# Nanobody changes against an Actinomycetes antibiotic biosynthesis monooxygenase

The surface this nanobody covers is a stretch of helix and the edge of a nearby strand, with a short loop between them. The helix offers positive charges alongside greasy side chains, and the strand offers exposed backbone and an acidic residue. The target is an antibiotic biosynthesis monooxygenase from Actinomycetes, possibly a single domain of it. Both the structures and the binding outcomes on this page were computed, not measured.

Target sequence: MIVRMWEATIAPGRYDEAVEWVRRDLVKRALFTAGCMAAEILVHEGSPASVVLLTRWDVAPVFAEGPPDGMFVRARAQHLQTLRPDIA

Starting nanobody: QVQLQESGGGLVQAGGSLRLSCTYSGQISSIDALGWFRQAPGKERETVATIDVGPGTTQYADAVKGRFTISRDNAKDTVYLEMNSLKPEDTAVYYCASTHVSSDGRGKLNWGQGTQVTVSS

The predicted pose of the binder on its target:
Amino acid sequence: MIVRMWEATIAPGRYDEAVEWVRRDLVKRALFTAGCMAAEILVHEGSPASVVLLTRWDVAPVFAEGPPDGMFVRARAQHLQTLRPDIA
Amino acid sequence: QVQLQESGGGLVQAGGSLRLSCTYSGQISSIDALGWFRQAPGKERETVATIDVGPGTTQYADAVKGRFTISRDNAKDTVYLEMNSLKPEDTAVYYCASTHVSSDGRGKLNWGQGTQVTVSS
């Protein structure tokens, strides 16, 4: 099981727009990509605000989030493995 | 939960047409988008076409643009894939799927069981 963690710092004043883009555009494209099994959106409403998308995959995906210009100050992705995969 | 059932598959000659149907039921008000996917033997499942429930925005794979049309009939809780100018490379099992993002931010797919489309030369 591979988890892709995409983490992005939201540009000032664009929190609602950024979260809506993640919910409607990004999650849809991820779930409709072959091998994607689930998605989870996490947010931090601080200053600066941020959003995390966790997606679960059979194998490490070839997937690009492709955020709109100027919506995020920075973003990064990494692939994680579960610490103790189920044997069953 | 959302249940999906495909129909309309079959054997057709190259250049022919088919219309696939997918009836959805259950918690259908929670559906954000619907899509058609296909998987040929020995290949990975690929996206064919998607439709957003709210705005009705459609997207298509390059290989099917101009030949396939996705549409939705709200009165019948059904999504269609109209396939024209069929080619042997369109041969696959076709799956219907829906997306849902719950209030706790979790997204998942619901899949149908698939319908076989076979295009002969």
């Amino acid at each position: 099981m591979i988890v892709r963690m995409w983490e992005a710092t939201i540009a000032p004043g664009r929190y609602d727009e950024a979260v809506e883009w993640v919910r409607r555009d990004l999650v849809k494209r991820a779930l409709f990509t072959a091998g994607c099994m689930a998605a989870e959106i996490l947010v931090h409403e601080g200053s600066p605000a941020s959003v995390v998308l966790l997606t679960r995959w059979d194998v490490a995906p070839v997937f690009a989030e492709g955020p709109p210009d100027g919506m995020f100050v920075r973003a990064r992705a990494q692939h994680l493995q579960t610490l103790r995969p189920d044997i069953a | 939960q959302v249940q999906l059932q495909e129909s309309g598959g079959g054997l057709v000659q190259a250049g022919g047409s088919l219309r696939l149907s997918c009836t959805y039921s259950g918690q259908i008000s929670s559906i954000d988008a619907l899509g058609w996917f296909r998987q040929a033997p020995g290949k990975e499942r690929e996206t064919v076409a998607t439709i957003d429930v709210g705005p009705g925005t459609t997207q298509y794979a390059d290989a099917v643009k101009g030949r396939f049309t996705i549409s939705r009939d709200n009165a019948k809780d059904t999504v269609y894939l109209e396939m024209n100018s069929l080619k042997p490379e369109d041969t696959a099992v076709y799956y219907c799927a829906s997306t849902h993002v719950s209030s706790d931010g979790r997204g998942k797919l619901n899949w149908g069981q698939g319908t076989q489309v076979t295009v002969s030369s």

Residues are numbered sequentially along each chain shown. In the starting model, the nanobody's Asp32 and Asp52 paired with the target's Arg23 and Lys28. Ala33, Phe37, Thr50, Thr99 and Leu109 gathered around the target's Phe32, and Arg106 faced its Glu40. Gly105 and Gly107 bonded backbone to backbone with Ile41 and Ala39. This design was the first incumbent, and each mutant was built on the incumbent of its moment.

## Asparagine in place of Asp32

Asp32, in CDR1, formed a salt bridge with the target's Arg23. The change kept a similar shape but removed the negative charge. Due to asparagine in place of Asp32, the interaction was predicted to be essentially undisturbed, and the incumbent stayed. Asn32 hydrogen-bonded to the backbone of Arg23 instead, while the nanobody's Val101 lost its own backbone bond to that residue. The new polar contact probably made up for much of the lost charge pairing.

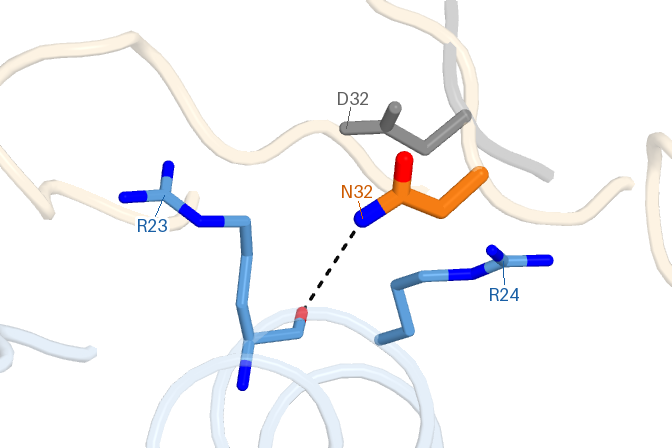
Asparagine in place of Asp32, with the old side chain in gray, the new one in orange and the target's Arg23 and Arg24 in blue. Only one of the repeated predictions is pictured each time, with dashes for its possible hydrogen bonds; a bond that most other predictions lack is treated as absent in the text.

## Tryptophan in place of Lys108

Lys108, in CDR3, only grazed the target's Leu31. The change swapped a flexible, charged chain for a large aromatic one. The Trp108 variant's predicted affinity for the target decreased greatly, and the incumbent stayed. The model gave no reliable placement for the new side chain, so no contact explains the drop. Tryptophan's bulk may have been too much for this spot.

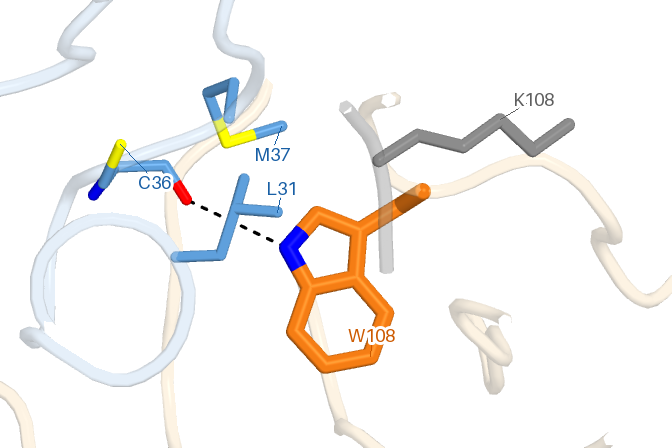
Tryptophan in place of Lys108, near the target's Leu31, Cys36 and Met37.

## Glutamate in place of Asp52

Asp52, in CDR2, lay against the target's Lys28 and formed a salt bridge with it. Glutamate kept the charge on a longer chain. By the model's reckoning, the Glu52 variant was a weaker binder than the incumbent, which stayed. Its side chain could not be placed with confidence. As the charge was unchanged, the extra length is the likelier problem.

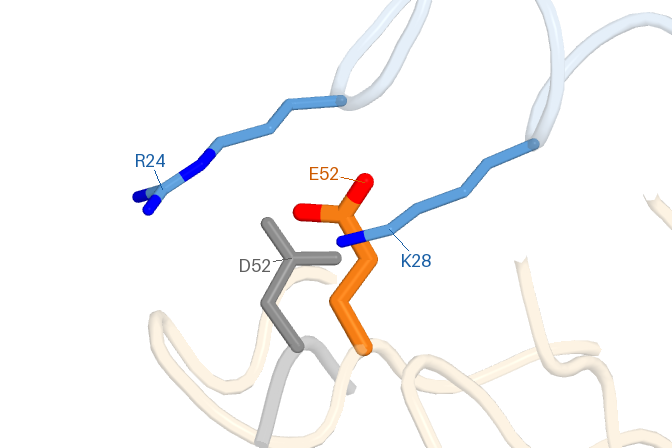
Glutamate in place of Asp52, near the target's Arg24 and Lys28.

## Tyrosine in place of Asp32, serine in place of Gly35, threonine in place of Gly105

Asp32 held its salt bridge with the target's Arg23, Gly35 sat at the margin of Phe32, and Gly105 paired backbone to backbone with Ile41. All three were changed together. In this triple mutant, the bond with the target was predicted to be far weaker than in the incumbent, which stayed. None of the new residues had a dependable position in the model. The loss belongs to the set, and the contacts do not show which change mattered most.

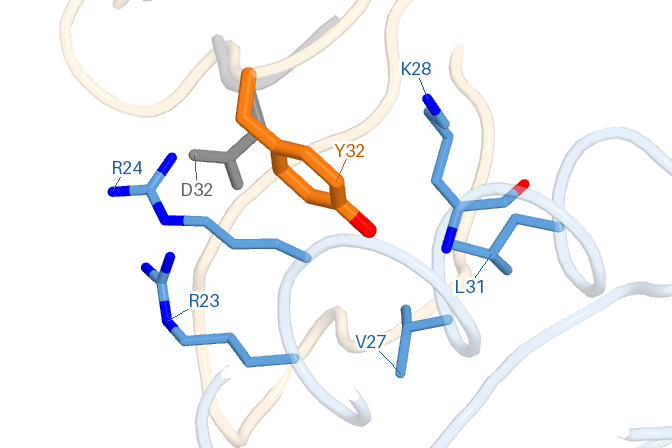
Tyrosine in place of Asp32, laid onto the earlier design's pose, with the target's Arg23, Arg24, Val27, Lys28 and Leu31.

## Histidine in place of Asp52

Asp52 was still the partner of the target's Lys28. This change removed its negative charge and put an imidazole ring there. Due to histidine in place of Asp52, the interaction was, in the prediction, severely undermined, and the incumbent stayed. The ring's position was too uncertain to read contacts from. Histidine cannot supply the lost negative charge and may even carry a positive one, a poor match for a lysine.

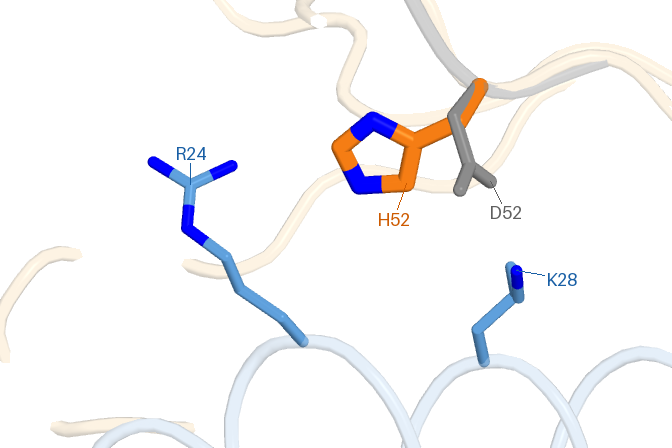
Histidine in place of Asp52, laid onto the earlier design's pose, with the target's Arg24 and Lys28.

## Tryptophan in place of Leu34, proline in place of Gly35, valine in place of Thr99

Leu34 and Gly35, in CDR1, came only marginally close to the target's Phe32, whereas Thr99, in CDR3, rested on Leu31 and Phe32. The triple variant's predicted affinity for the target decreased sharply, and the incumbent stayed. The model was unsure where any of the three new side chains lay. Tryptophan adds much bulk and proline restricts the backbone, so either could have disturbed CDR1, but the changes cannot be separated here.

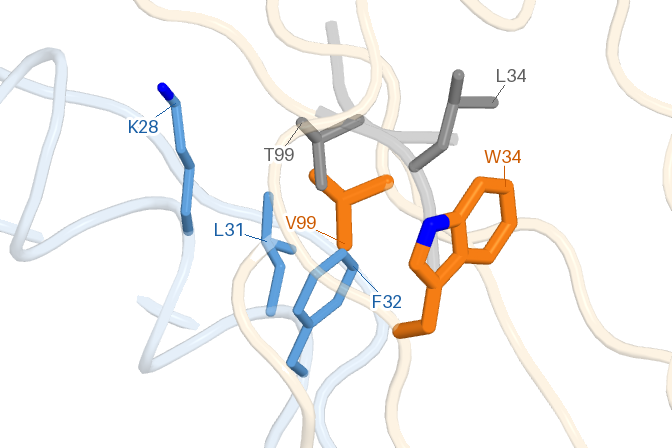
Valine in place of Thr99 and tryptophan in place of Leu34, near the target's Lys28, Leu31 and Phe32.

## Tyrosine in place of Leu109

Leu109, in CDR3, nestled against the target's Leu31 and Phe32. Tyrosine brought a larger ring with a polar hydroxyl. By the model's reckoning, the Tyr109 variant was a far weaker binder than the incumbent, which stayed. No trustworthy position emerged for the tyrosine. A compact, wholly nonpolar side chain probably suits this greasy patch better.

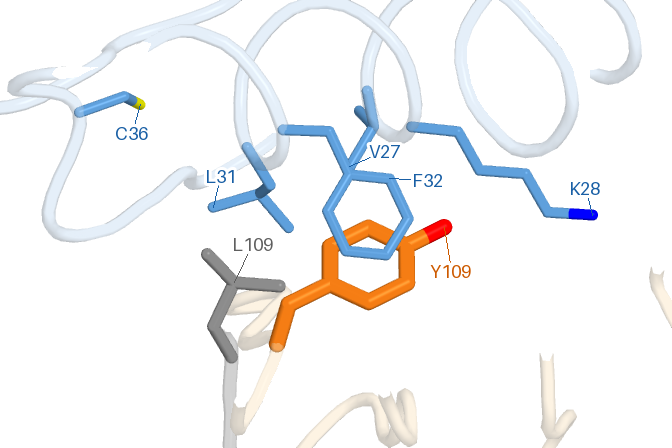
Tyrosine in place of Leu109, near the target's Val27, Lys28, Leu31, Phe32 and Cys36.

## Arginine in place of Val101

Val101, in CDR3, touched the target's Arg23 and Val27, and its backbone bonded to Arg23. The change introduced a long, positively charged chain. In the Arg101 variant, the bond with the target was predicted to be much weaker than in the incumbent, which stayed. The arginine's location remained unresolved. Positive charge brought near Arg23 would be expected to repel it.

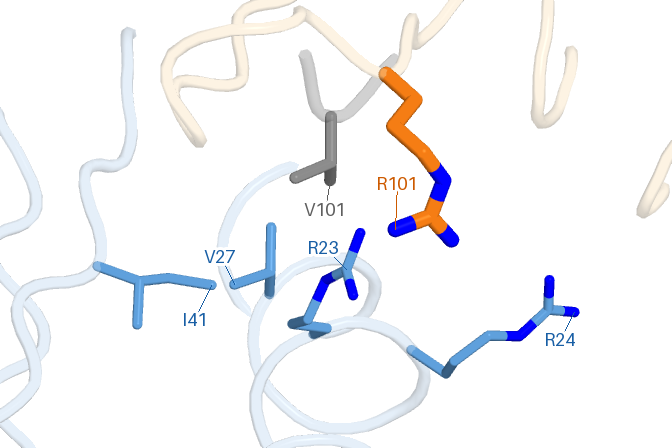
Arginine in place of Val101, near the target's Arg23, Arg24, Val27 and Ile41.

## Methionine in place of Leu34, serine in place of Arg106, alanine in place of Gly107

Leu34 brushed the target's Phe32, Arg106 held a salt bridge with Glu40, and Gly107 paired through its backbone with Ala39. Due to these three changes, the interaction was predicted to be little disturbed overall, and the incumbent stayed. Met34 still brushed Phe32 and Ala107 kept the backbone pairing, but Ser106 made only slight contact with Ala39 and Glu40. Val101 also lost its backbone bond to Arg23 and its contact with Val27. The retained strand pairing may have helped to offset these losses.

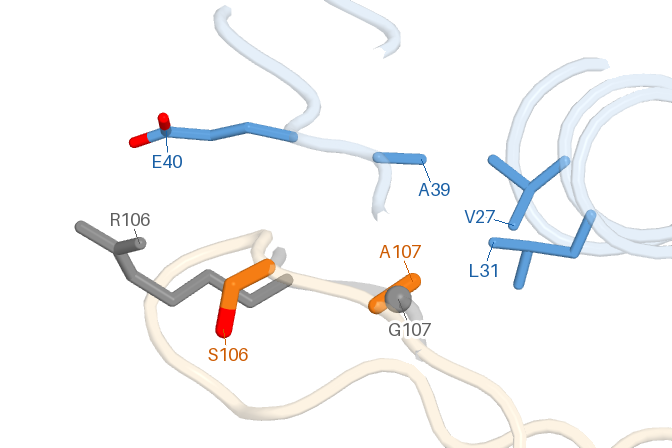
Alanine in place of Gly107 and serine in place of Arg106, near the target's Val27, Leu31, Ala39 and Glu40.

## Isoleucine in place of Lys108

Lys108 again had only a light touch on the target's Leu31. This change replaced its charge with a branched, nonpolar chain of moderate size. The Ile108 variant's predicted affinity for the target increased, so isoleucine was carried forward in a new incumbent. Ile108 still touched Leu31 only lightly, and Leu109 lost its contact with that residue. The contact list therefore does not account for the gain, though a nonpolar chain may simply be more at ease beside Leu31 than a charged one.

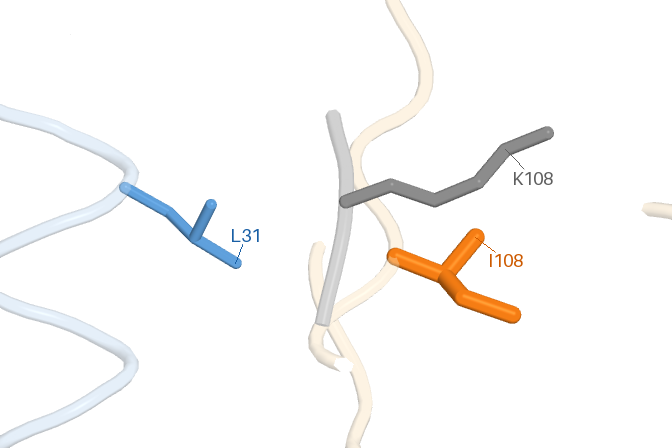
Isoleucine in place of Lys108, near the target's Leu31.

## Alanine in place of Gly107

Gly107 paired backbone to backbone with the target's Ala39. Here the alanine was tried alone, on the incumbent carrying Ile108. By the model's reckoning, the Ala107 variant was a far weaker binder than the incumbent, which stayed. The model no longer placed this residue with confidence. The contacts offer no clear reason, especially as alanine had kept the same pairing when it was part of the earlier triple mutant.

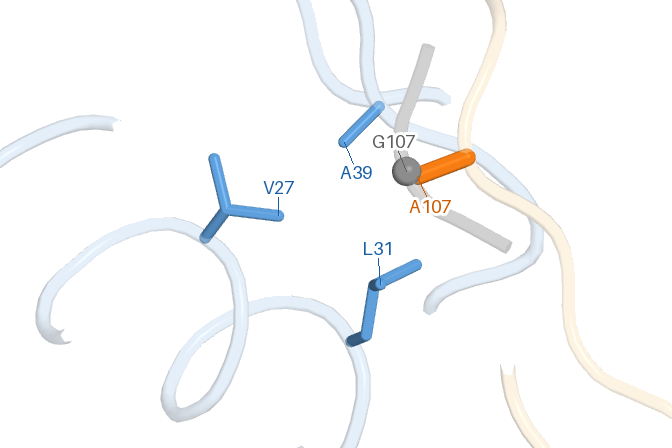
Alanine in place of Gly107, near the target's Val27, Leu31 and Ala39.

## Methionine in place of Arg106

In this incumbent's model, Arg106 made only loose contact with the target's Ala39 and Glu40. Methionine kept a long chain but dropped the charge. In the Met106 variant, the bond with the target was predicted to be far weaker than in the incumbent, which stayed. Where the methionine would sit was unclear. Losing a positive charge close to Glu40 is a plausible cause.

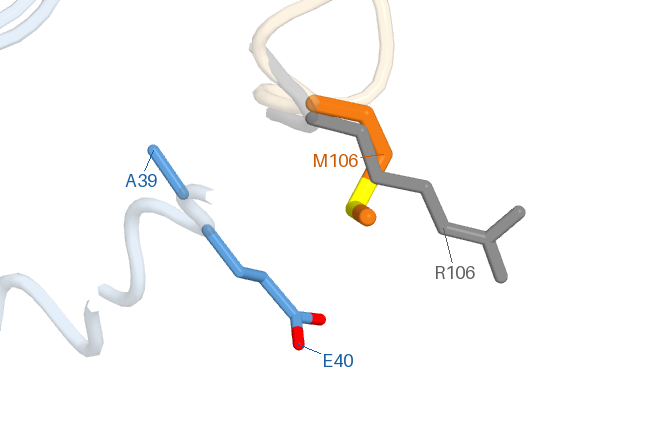
Methionine in place of Arg106, near the target's Ala39 and Glu40.

## Proline in place of Thr99

Thr99 rested on the target's Leu31 and Phe32. Proline offered a rigid, nonpolar ring in its place. Due to proline in place of Thr99, the interaction was predicted to be reinforced, and Pro99 joined Ile108 in the new incumbent. Pro99 lay against Lys28 and Phe32, the backbone of Ser102 gained a hydrogen bond to Arg23, and Leu109 regained contact with Leu31. Asp52 no longer packed against Lys28 but kept its salt bridge. The stiff ring may have helped CDR3 to hold a favorable shape.

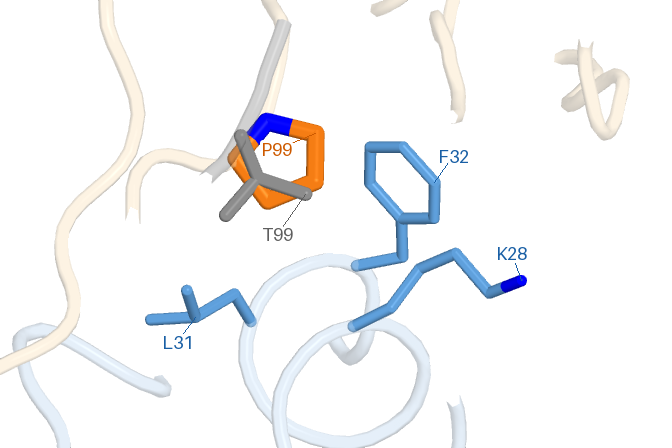
Proline in place of Thr99, near the target's Lys28, Leu31 and Phe32.

## Tyrosine in place of Asp52, arginine in place of His100, tyrosine in place of Gly107

Asp52 formed its salt bridge with the target's Lys28, His100 had no steady contact with the target, and Gly107 paired with Ala39 through its backbone. The triple variant's predicted affinity for the target increased, and all three changes were carried forward with Ile108 and Pro99. Tyr52 covered Lys28 and Phe32, while Tyr107 kept the backbone pairing and reached Val27, Ala39 and Ile41. Arg100 still had no steady contact. Asp32 now paired with Lys28, and the side chain of Thr47 gained a hydrogen bond to the backbone of Ala34. In exchange, Pro99 left Lys28, Val101 left Val27, and Ser102 lost its bond to Arg23. The added aromatic surface probably helped, but the gain belongs to the three changes together.

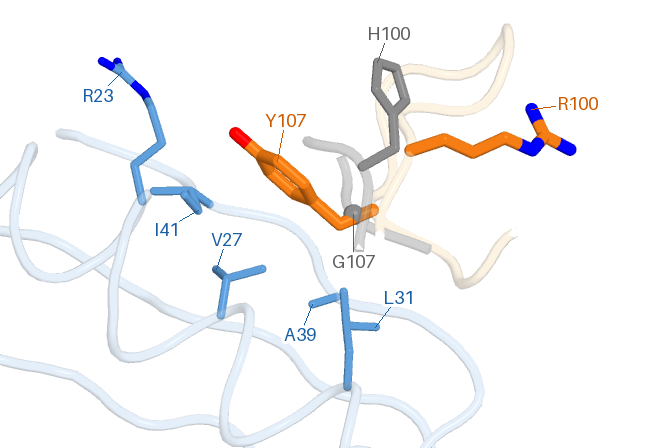
Tyrosine in place of Gly107 and arginine in place of His100, near the target's Arg23, Val27, Leu31, Ala39 and Ile41.

## Glutamine in place of Leu34, serine in place of Arg106, arginine in place of Tyr107

Leu34 skimmed the target's Phe32. Arg106 was paired with Glu40, although it also lay near the like-charged Arg56, and Tyr107 covered Val27, Ala39 and Ile41. By the model's reckoning, this triple mutant was a far weaker binder than the incumbent, which stayed. Gln34 still skimmed Phe32, but Ser106 lost the salt bridge. Arg107 kept the backbone pairing and its contacts with Val27 and Ile41, yet came close to Arg23. Tyr52 also lost Phe32, and Pro99 lost Leu31. Charge is a likely theme, though no single change can be blamed.

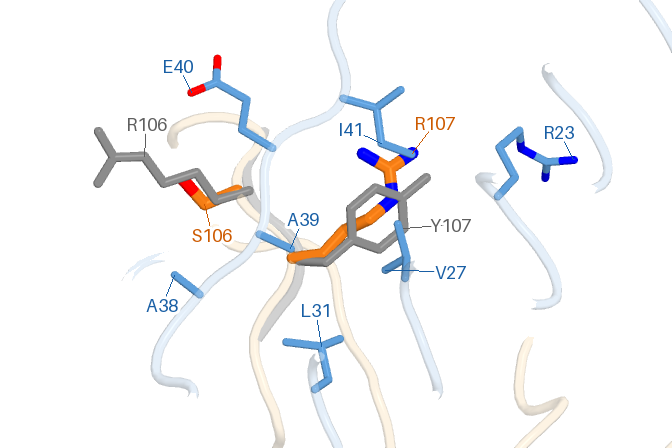
Arginine in place of Tyr107 and serine in place of Arg106, near the target's Arg23, Val27, Leu31, Ala38, Ala39, Glu40 and Ile41.

## Aspartate in place of Tyr107

Tyr107 spread over the target's Val27, Ala39 and Ile41 while its backbone paired with Ala39. Aspartate was a much smaller, charged replacement. In the Asp107 variant, the bond with the target was predicted to be weaker than in the incumbent, which stayed. The backbone pairing and the contacts with Val27 and Ala39 survived, but Ile41 was left uncovered. The loss of nonpolar, aromatic surface is the likely reason.

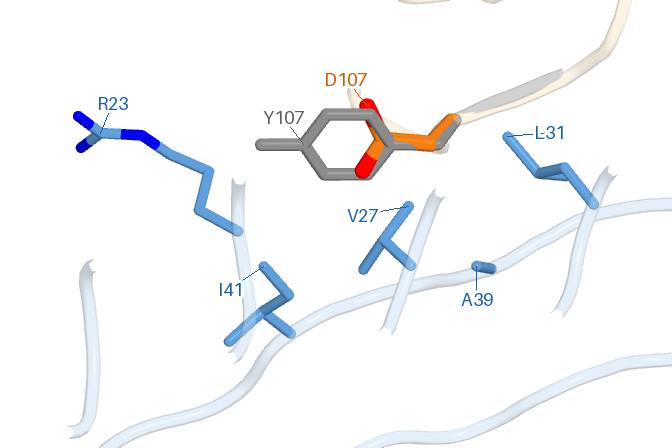
Aspartate in place of Tyr107, near the target's Arg23, Val27, Leu31, Ala39 and Ile41.

## Aspartate in place of Ala97

Ala97, at the base of CDR3, came only distantly near the target's Phe32. The change put a negative charge there. Due to aspartate in place of Ala97, the interaction was predicted to be badly undermined, and the incumbent stayed. Asp97 was no closer to Phe32 than alanine had been. Pro99 regained Lys28, but Thr47 lost its bond to the backbone of Ala34. These modest shifts do not fully explain so large a drop.

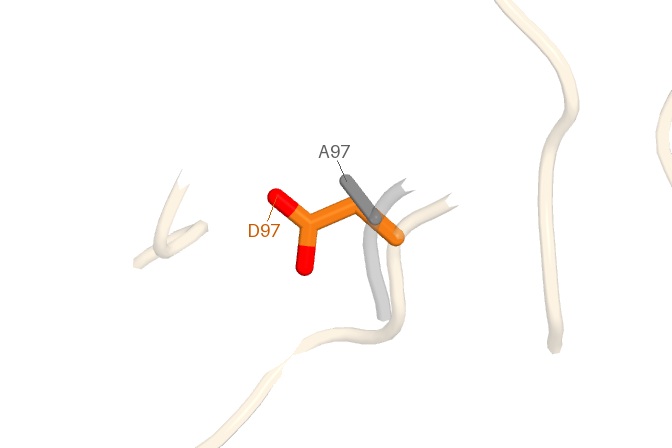
Aspartate in place of Ala97, with no target residue close enough to be drawn.

## Methionine in place of Pro99

Pro99 sat against the target's Leu31 and Phe32. Methionine was also nonpolar, but longer and far more flexible. The Met99 variant's predicted affinity for the target decreased markedly, and the incumbent stayed. The model could not settle the new chain. Since greasiness was retained, the loss of proline's stiffness is a reasonable suspect.

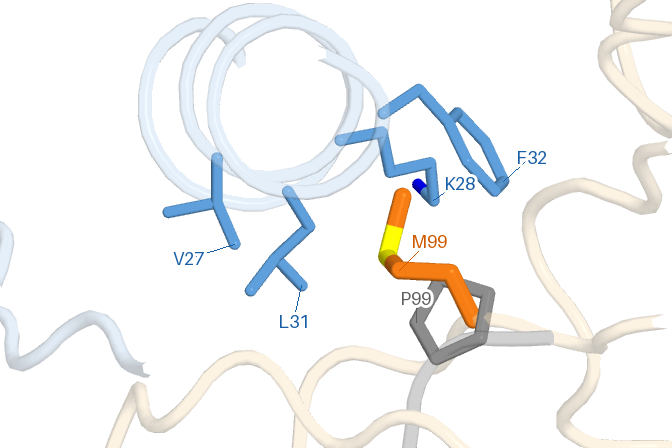
Methionine in place of Pro99, laid onto the earlier design's pose, with the target's Val27, Lys28, Leu31 and Phe32.

## Glycine in place of Asp32, valine in place of Pro99, valine in place of Ile108

Asp32 formed a salt bridge with the target's Lys28, Pro99 covered Leu31 and Phe32, and Ile108 lay on Ala38. By the model's reckoning, this triple mutant was a much weaker binder than the incumbent, which stayed. None of the three replacements settled into a clear position. Glycine removed the charge facing Lys28, which may have contributed, but the shares of the three changes remain unknown.

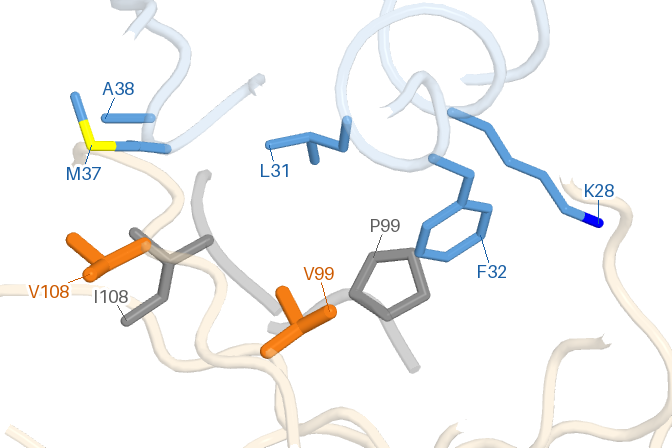
Valine in place of Pro99 and valine in place of Ile108, near the target's Lys28, Leu31, Phe32, Met37 and Ala38.

## The overall best design

The best design carried Tyr52, Pro99, Arg100, Tyr107 and Ile108, and was predicted to bind far more strongly than the starting nanobody.

Best nanobody: QVQLQESGGGLVQAGGSLRLSCTYSGQISSIDALGWFRQAPGKERETVATIYVGPGTTQYADAVKGRFTISRDNAKDTVYLEMNSLKPEDTAVYYCASPRVSSDGRYILNWGQGTQVTVSS

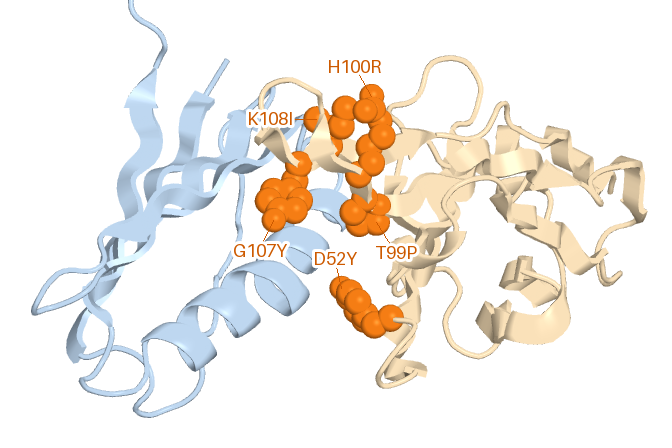
The whole complex, with the target in pale blue, the nanobody in pale orange and the side chains that differ from the start shown as orange spheres.

## What this target wants from a binder

The predictions favored a greasy cluster around the target's Leu31 and Phe32, built from Ala33, Phe37, Thr50, Pro99 and Leu109. Position 99 favored proline. Methionine there fared far worse, and valine failed both times, though always in company. Leucine was preferred to tyrosine at 109, and isoleucine to lysine or tryptophan at 108.

Near Lys28, a negative charge at 32 or an aromatic ring at 52 looked useful. Asparagine at 32 had cost little in the starting design, so that charge may not be essential. At 52, glutamate and histidine each did worse than aspartate, while tyrosine was tested only alongside other changes.

Along the strand, the predictions favored backbone pairing with Ala39 and a broad tyrosine at 107, again with shared credit. Pairing alone did not suffice, since aspartate kept it and still lost ground. Arginine at 106 suited Glu40. Methionine was far worse there, while serine appeared only in combinations, with mixed results.

The predictions advise against adding positive charge near Arg23, as arginine at 101 suggested, and against a negative charge at 97. Oversized side chains at 108 also look unwise.